Interviewer: A histidine sits on a strand beside a largely hydrophobic helix face in our target, bacterial cyclic pyranopterin monophosphate synthase.

The target sequence is: MKADSLSPSDSFSHLDDAGRARMVRVTGKADQNRRAVAEGFLQLAPETVEKLRRQALPKGDVLTVAQVAGILGAKKTAELIPLCHLLPLHHVEVGLTPERDRIRIVAAAETVGKTGVEMEALTAVVVAALTLYDMCKAVDKGMSIEGVRLLKKEKESVGERTAS

The starting minibinder is: MSPREEAEIEAIAERLRRVLAKRPIFREMLDDPDSPLNASMVDLLAALIYRAEGPSAELESVLEDIADSLERYYERLR

Computed backbone of the complex, before any changes:
């Protein structure tokens, strides 16, 4: 029996039927409002978190720099992940939240287009985490980047309004 | 760093200051040398933006996203 309702997740992305890599064709899809949210964590010593919270590290506001780096990183995703489409990102945000022994990183990316922005949200998280790691490594020797994952993805028809 | 690069970074810093200043939360911070978003931080951010984007037609969109994210971040700290 031929499967008649295969979802995109039933096959590997960017492979043809012979298993060869190629970019996915999207020319037959309608543009949609697309949003993705990702998270990750930088694990570090509680005393390092407290220094970040007080903005007491020698390089100034480390969390501000990491947020900007994440935003810039998301916009460079197609340069880093070769088979991802280049997308005009309409909105990217990166939020950093100090917790007791980690910094939680949440990134959202939005576009109007034919493909999702999951990789852009994930890239924003990873670049922000790497930037935090680099800026803190002189004062904290035991850091790790953990728990990088997609939290949600959404798509919505362009121009539709719900009745209000 | 070359004089051309320095001038381009200064232009980005000026654009970033203008975008940030549109948001009331940042107006006092930009003029306060002890704030986390003082002139030195704006200059650093401009250098980071220059290395990532250079002078591009999409610069304004990048600056607005940065300002929006920073606004949410600093609102949570208040």
């Amino acid at each position: 029996m031929k499967a008649d309702s295969l979802s995109p997740s039933d096959s590997f992305s960017h492979l043809d039927d012979a298993g060869r890599a190629r970019m996915v064709r999207v020319t037959g899809k309608a543009d949609q409002n697309r949003r993705a949210v990702a998270e990750g964590f930088l694990q570090l010593a509680p005393e390092t978190v407290e220094k970040l919270r007080r903005q007491a590290l020698p390089k100034g506001d480390v969390l501000t720099v990491a947020q900007v780096a994440g935003i810039l990183g998301a916009k460079k995703t197609a340069e880093l992940i070769p088979l991802c489409h280049l997308l005009p990102l309409h909105h990217v945000e990166v939020g950093l939240t100090p917790e007791r022994d980690r910094i939680r990183i949440v990134a959202a990316a939005e576009t109007v287009g034919k493909t999702g922005v999951e990789m852009e949200a994930l890239t924003a998280v990873v670049v922000a985490a790497l930037t935090l790691y680099d800026m803190c490594k002189a004062v904290d020797k035991g850091m790790s980047i953990e728990g990088v994952r997609l939290l949600k993805k959404e798509k919505e028809s362009v121009g539709e309004r719900t009745a209000s | 760093m070359s004089p051309r690069e320095e001038a381009e970074i200064e232009a980005i810093a000026e654009r970033l200051r203008r975008v940030l200043a549109k948001r009331p939360i940042f107006r006092e911070m930009l003029d306060d040398p002890d704030s986390p978003l003082n002139a030195s931080m704006v200059d650093l951010l401009a250098a980071l933006i220059y290395r990532a984007e250079g002078p591009s037609a999409e610069l304004e969109s990048v600056l607005e996203d940065i300002a929006d994210s920073l606004e949410r971040y600093y609102e949570r700290l208040r």

Designer: Every structure and binding effect here is predicted from modelled interfaces, not measured. Binder helices 3 and 4 cover that face, and helix 4 also reaches the strand carrying target H91. Each mutant alters the best binder so far, the parent.

Interviewer: Evaluate P to H at position 36 with R to Y at 72. The loop proline touches target Q55 and D61; the arginine forms a salt bridge with target E93.

Designer: It probably underperforms the parent. The histidine hydrogen-bonds to target D61, but the bridge disappears, as do binder D65's hydrogen bonds to the strand, which may outweigh that gain.

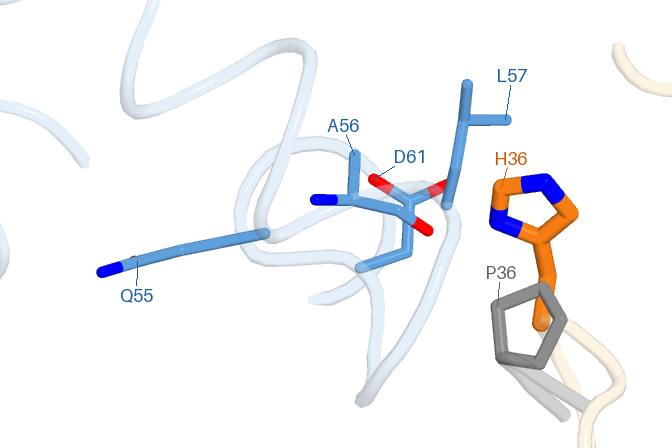
P to H at 36 near target Q55 and D61, with the old side chain gray, the new orange and target residues blue. Each close-up shows one of several predicted models, with close polar atoms joined by dashes; the description keeps to bonds found in a majority of the models.

Interviewer: Do S to G at position 40 and V to T at 62 change the hold? Only the valine has a steady partner, target K75.

Designer: Yes, it is predicted to hold better, and becomes the parent. Threonine still touches K75 and glycine adds nothing lasting, so the contacts don't explain why.

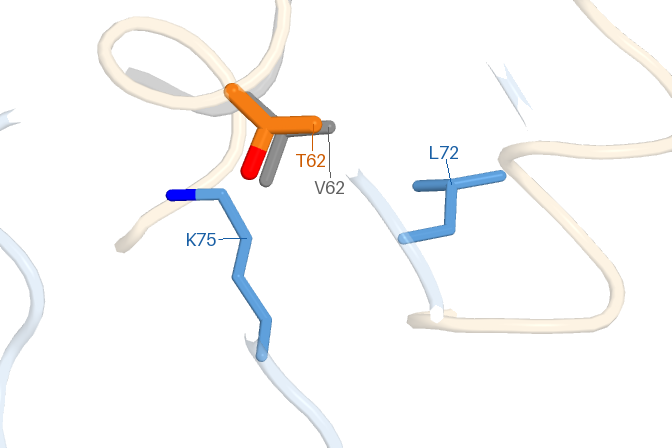
V to T at 62, near target L72 and K75.

Interviewer: How is binding affected by A to Y at position 52, D to H at 65, L to H at 70 and R to F at 76? The originals meet target L72, K75, T64 and L96, respectively.

Designer: Very negatively, in the prediction. No reliable pose emerges, so the cause stays open.

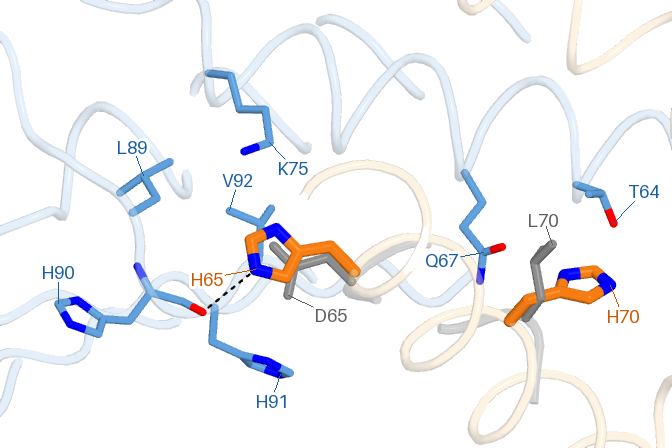
D to H at 65 and L to H at 70, near target K75 and T64.

Interviewer: Summarise L to M at position 48 with Y to R at 73. The leucine grazes target V65 and L72; the tyrosine rests against target L63 and Q67.

Designer: Enhanced predicted binding, and both swaps carry forward. Methionine nestles against target V65, V68 and A69, while arginine keeps the packing and hydrogen-bonds to target T64 and Q67. Fuller hydrophobic contact, polar pairing or both could be responsible.

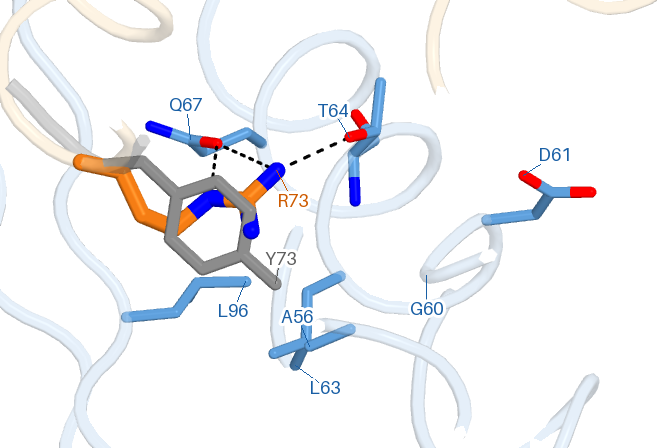
Y to R at 73, near target L63, T64 and Q67.

Interviewer: Evaluate G to A at position 40, D to R at 68, L to A at 70 and R to H at 73. Glycine has no steady partner, aspartate brushes target H91, and the other two contact target T64.

Designer: It probably underperforms. The new arginine hydrogen-bonds to H91, but position 73 loses its hydrogen bonds and 70 its packing. The shorter side chains may leave T64 poorly covered.

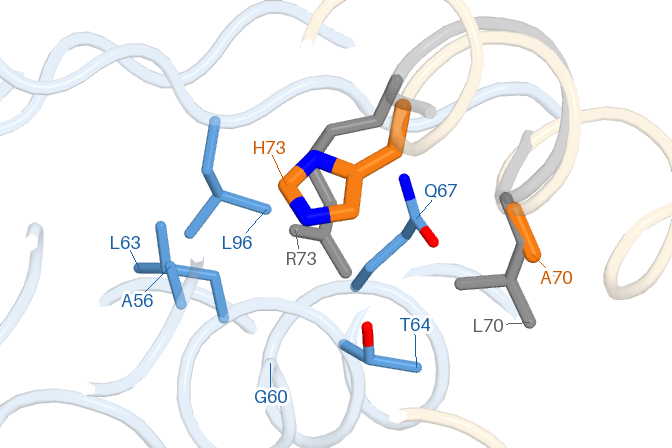
R to H at 73 and L to A at 70, near target T64 and Q67.

Interviewer: Do S to M at position 69 and R to K at 72 change the hold? Serine hydrogen-bonds to target Q67 and V94's backbone; arginine pairs with target E93.

Designer: Yes, the predicted hold is far weaker. Lysine preserves the salt bridge, but methionine trades hydrogen bonds for packing on target Q67 and I71, perhaps leaving a backbone group unsatisfied.

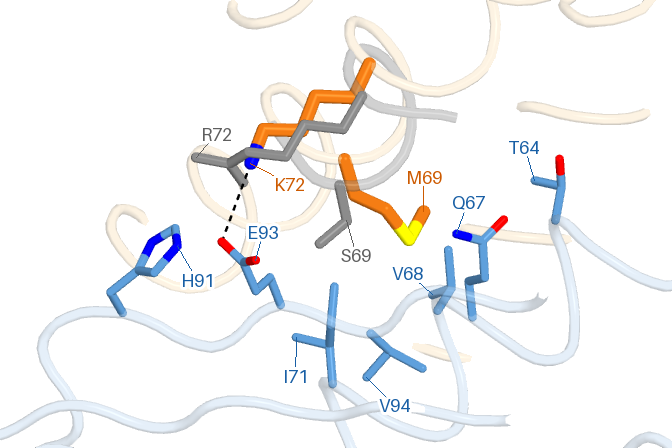
S to M at 69 and R to K at 72, near target E93 and V94.

Interviewer: How is binding affected by D to E at position 65, I to N at 66, R to E at 72 and L to V at 77? The first three contact target K75, V68 and E93, respectively; the leucine lacks a steady partner.

Designer: It is expected to suffer badly, with no dependable pose. Putting a polar group against hydrophobic V68, or a negative charge beside E93, could contribute.

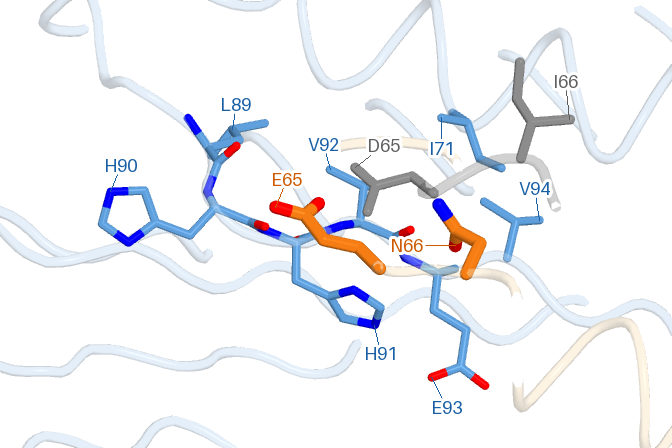
D to E at 65 and I to N at 66, overlaid on the parent's pose near target I71 and H91.

Interviewer: Summarise P to L at position 36, L to F at 44, A to M at 52 and E to Y at 53. Alanine sits against target L72, its backbone bonded to target K76; the rest only skim the surface.

Designer: Greatly reduced predicted binding, despite added packing on target D61, V65 and K75. Crowding is possible, but the contacts offer no clear explanation.

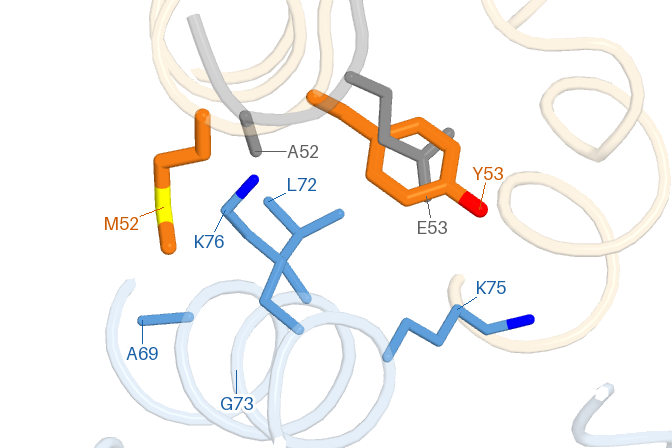
A to M at 52 and E to Y at 53, near target L72 and K76.

Interviewer: Evaluate D to S at position 34, a loop site without steady contacts, plus R to Q at 72, opposite target E93.

Designer: It probably matches the parent, which stays. Serine grazes target P58 and glutamine hardly reaches E93, suggesting that salt bridge is dispensable.

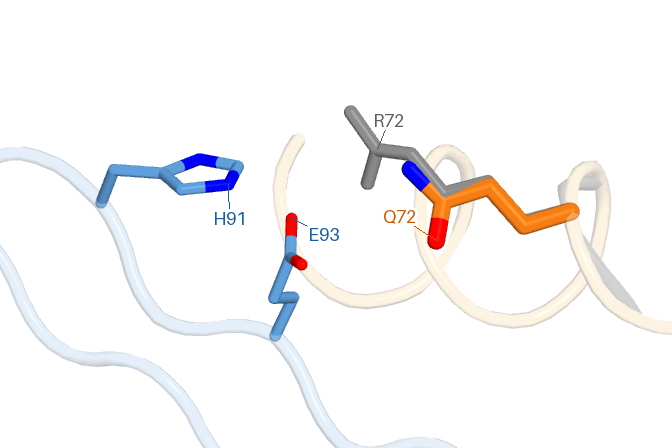
R to Q at 72, near target H91 and E93.

Interviewer: Does the hold change with S to M at position 35, M to L at 41, I to W at 49 and A to I at 52? Serine has no regular partner, methionine touches target D61 and V65, and the others touch target L72.

Designer: Yes, it loses much of its modelled hold. Leucine exchanges V65 for target T64. Both enlarged residues still meet L72, where they may fit poorly.

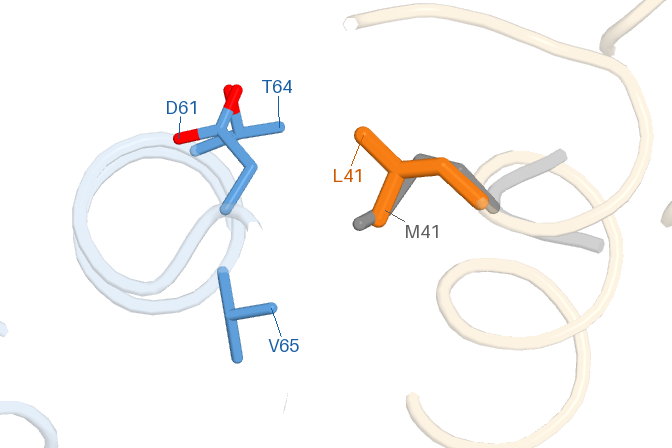
M to L at 41, near target D61, T64 and V65.

Interviewer: How is binding affected by S to H at position 69 and L to Y at 70, which contact target V94 and T64, respectively?

Designer: The prediction is far worse, without a trustworthy pose. Two rings may be too bulky there.

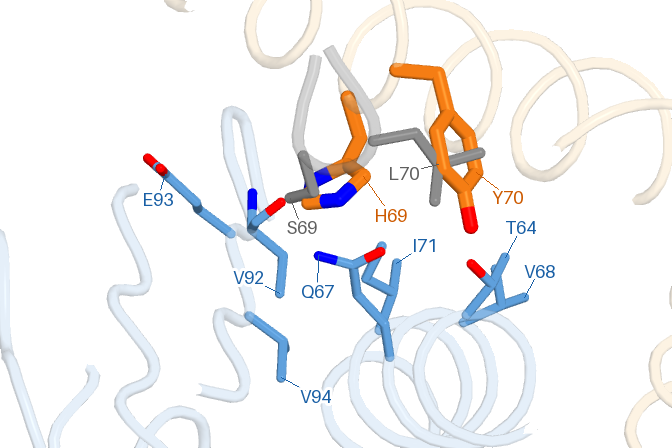
S to H at 69 and L to Y at 70, near target T64 and V94.

Interviewer: Summarise M to I at position 48, T to Y at 62, D to M at 65 and S to N at 69. Methionine covers target V68, threonine and aspartate meet target K75, and serine bonds to the strand.

Designer: Reduced predicted binding. Asparagine hydrogen-bonds to the backbone of target V92 and V94, but the K75 salt bridge goes and helix 3 loses packing, plausibly costing more.

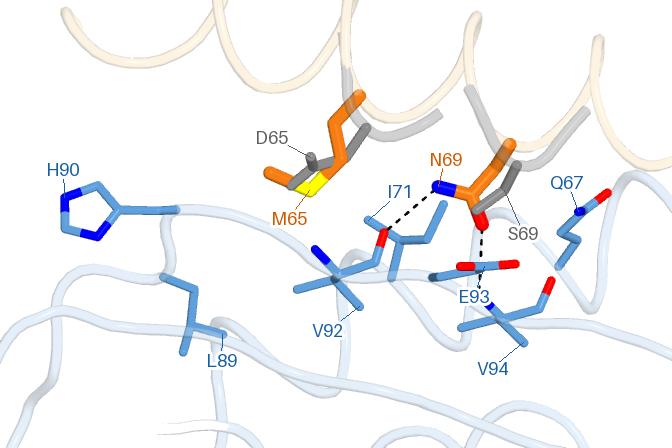
S to N at 69 and D to M at 65, near target V92 and V94.

Interviewer: Evaluate I to E at position 49, against target L72, with R to H at 72, against target E93.

Designer: It probably underperforms. Histidine hydrogen-bonds to E93, and glutamate still touches L72, where a charge likely suits the greasy surface poorly.

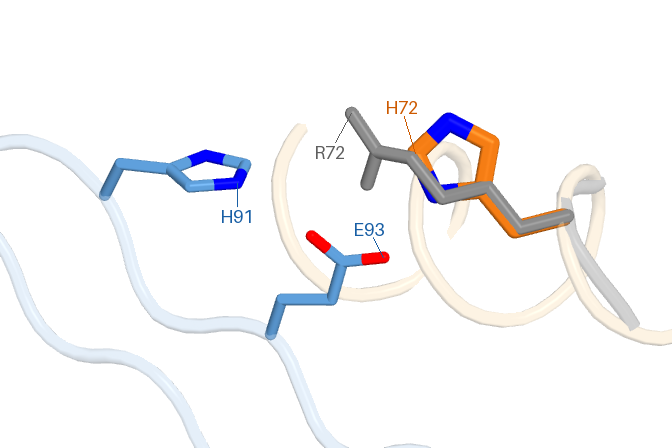
R to H at 72, near target H91 and E93.

Interviewer: Does the hold change with D to E at position 34, which lacks a partner, and R to Q at 72, which bridges to target E93?

Designer: Not really; it is predicted to be about the same, and the parent stays. Glutamine hydrogen-bonds to E93, again suggesting the charge is optional.

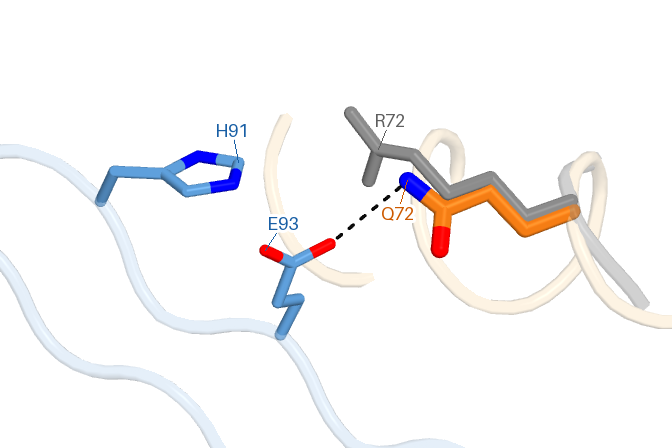
R to Q at 72, beside target H91 and E93.

Interviewer: How is binding affected by S to Q at position 61, which brushes target L89 and H90, and S to H at 69, bonded to target V94?

Designer: Predicted binding drops sharply. Histidine keeps the V94 bond, but binder D65 loses its hydrogen bonds to target H91 and V92, as though the ring disturbs the neighbouring fit.

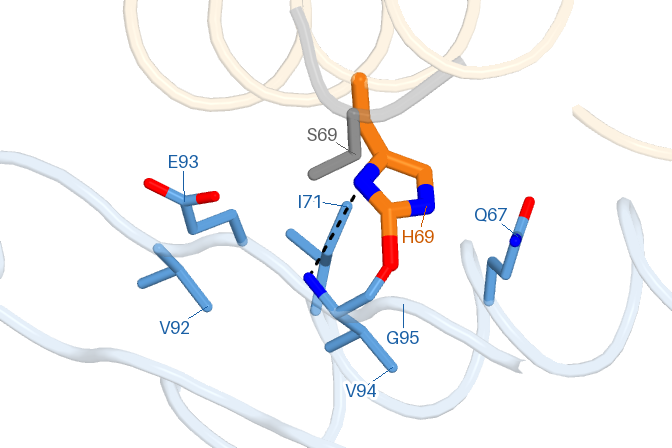
S to H at 69, near target Q67, I71 and V94.

Interviewer: Summarise L to I at position 45, P to L at 55, D to R at 68 and E to R at 75. Leucine touches target T64 and V68, aspartate grazes target H91, and the others have no steady contacts.

Designer: Enhanced predicted binding, so all four are kept. Isoleucine retains V68, binder R68 lies against H91 and hydrogen-bonds to it, and binder T62 now bonds to target K75. R68 may help, but it also appears in a losing mutant, and no swap is isolated.

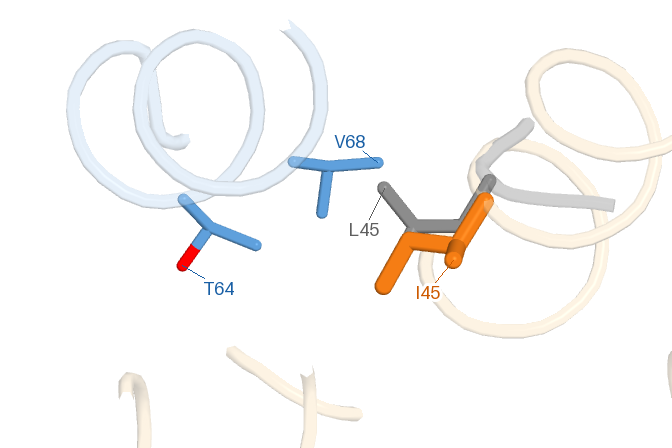
L to I at 45, near target T64 and V68.

Interviewer: Which design is best overall?

Designer: That mutant, predicted to bind far better than the start: MSPREEAEIEAIAERLRRVLAKRPIFREMLDDPDSPLNAGMVDLIAAMIYRAEGLSAELESTLEDIARSLERRYRRLR

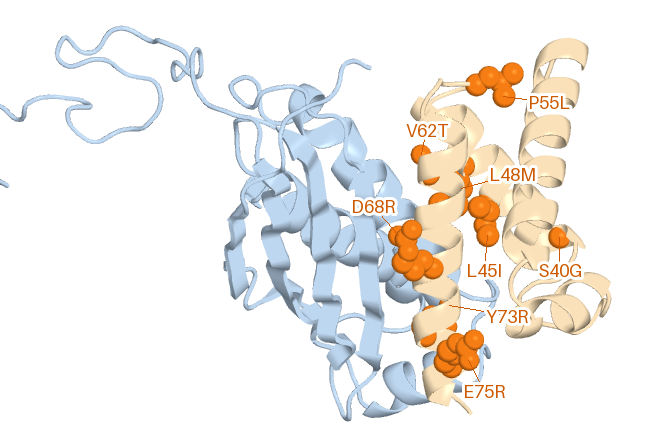
The final complex, with the target pale blue, the binder pale orange and side chains changed from the start as orange spheres.

Interviewer: What does this target want from a binder?

Designer: The predictions favor hydrophobic side chains at binder positions 41, 45, 48, 66 and 70, covering the target helix around V68. They also favor polar partners alongside: binder D65 for target K75 and V92's backbone, a small serine at 69 for target V94's backbone, and a long arginine at 73 for target T64 and Q67. Binder position 72 accepts arginine or glutamine.

They disfavor enlarging binder A52 or S69, replacing D65 or L70, and putting polar groups at 49 or 66, even where a mutant gains contacts. Because the swaps come in groups, each preference remains an inference.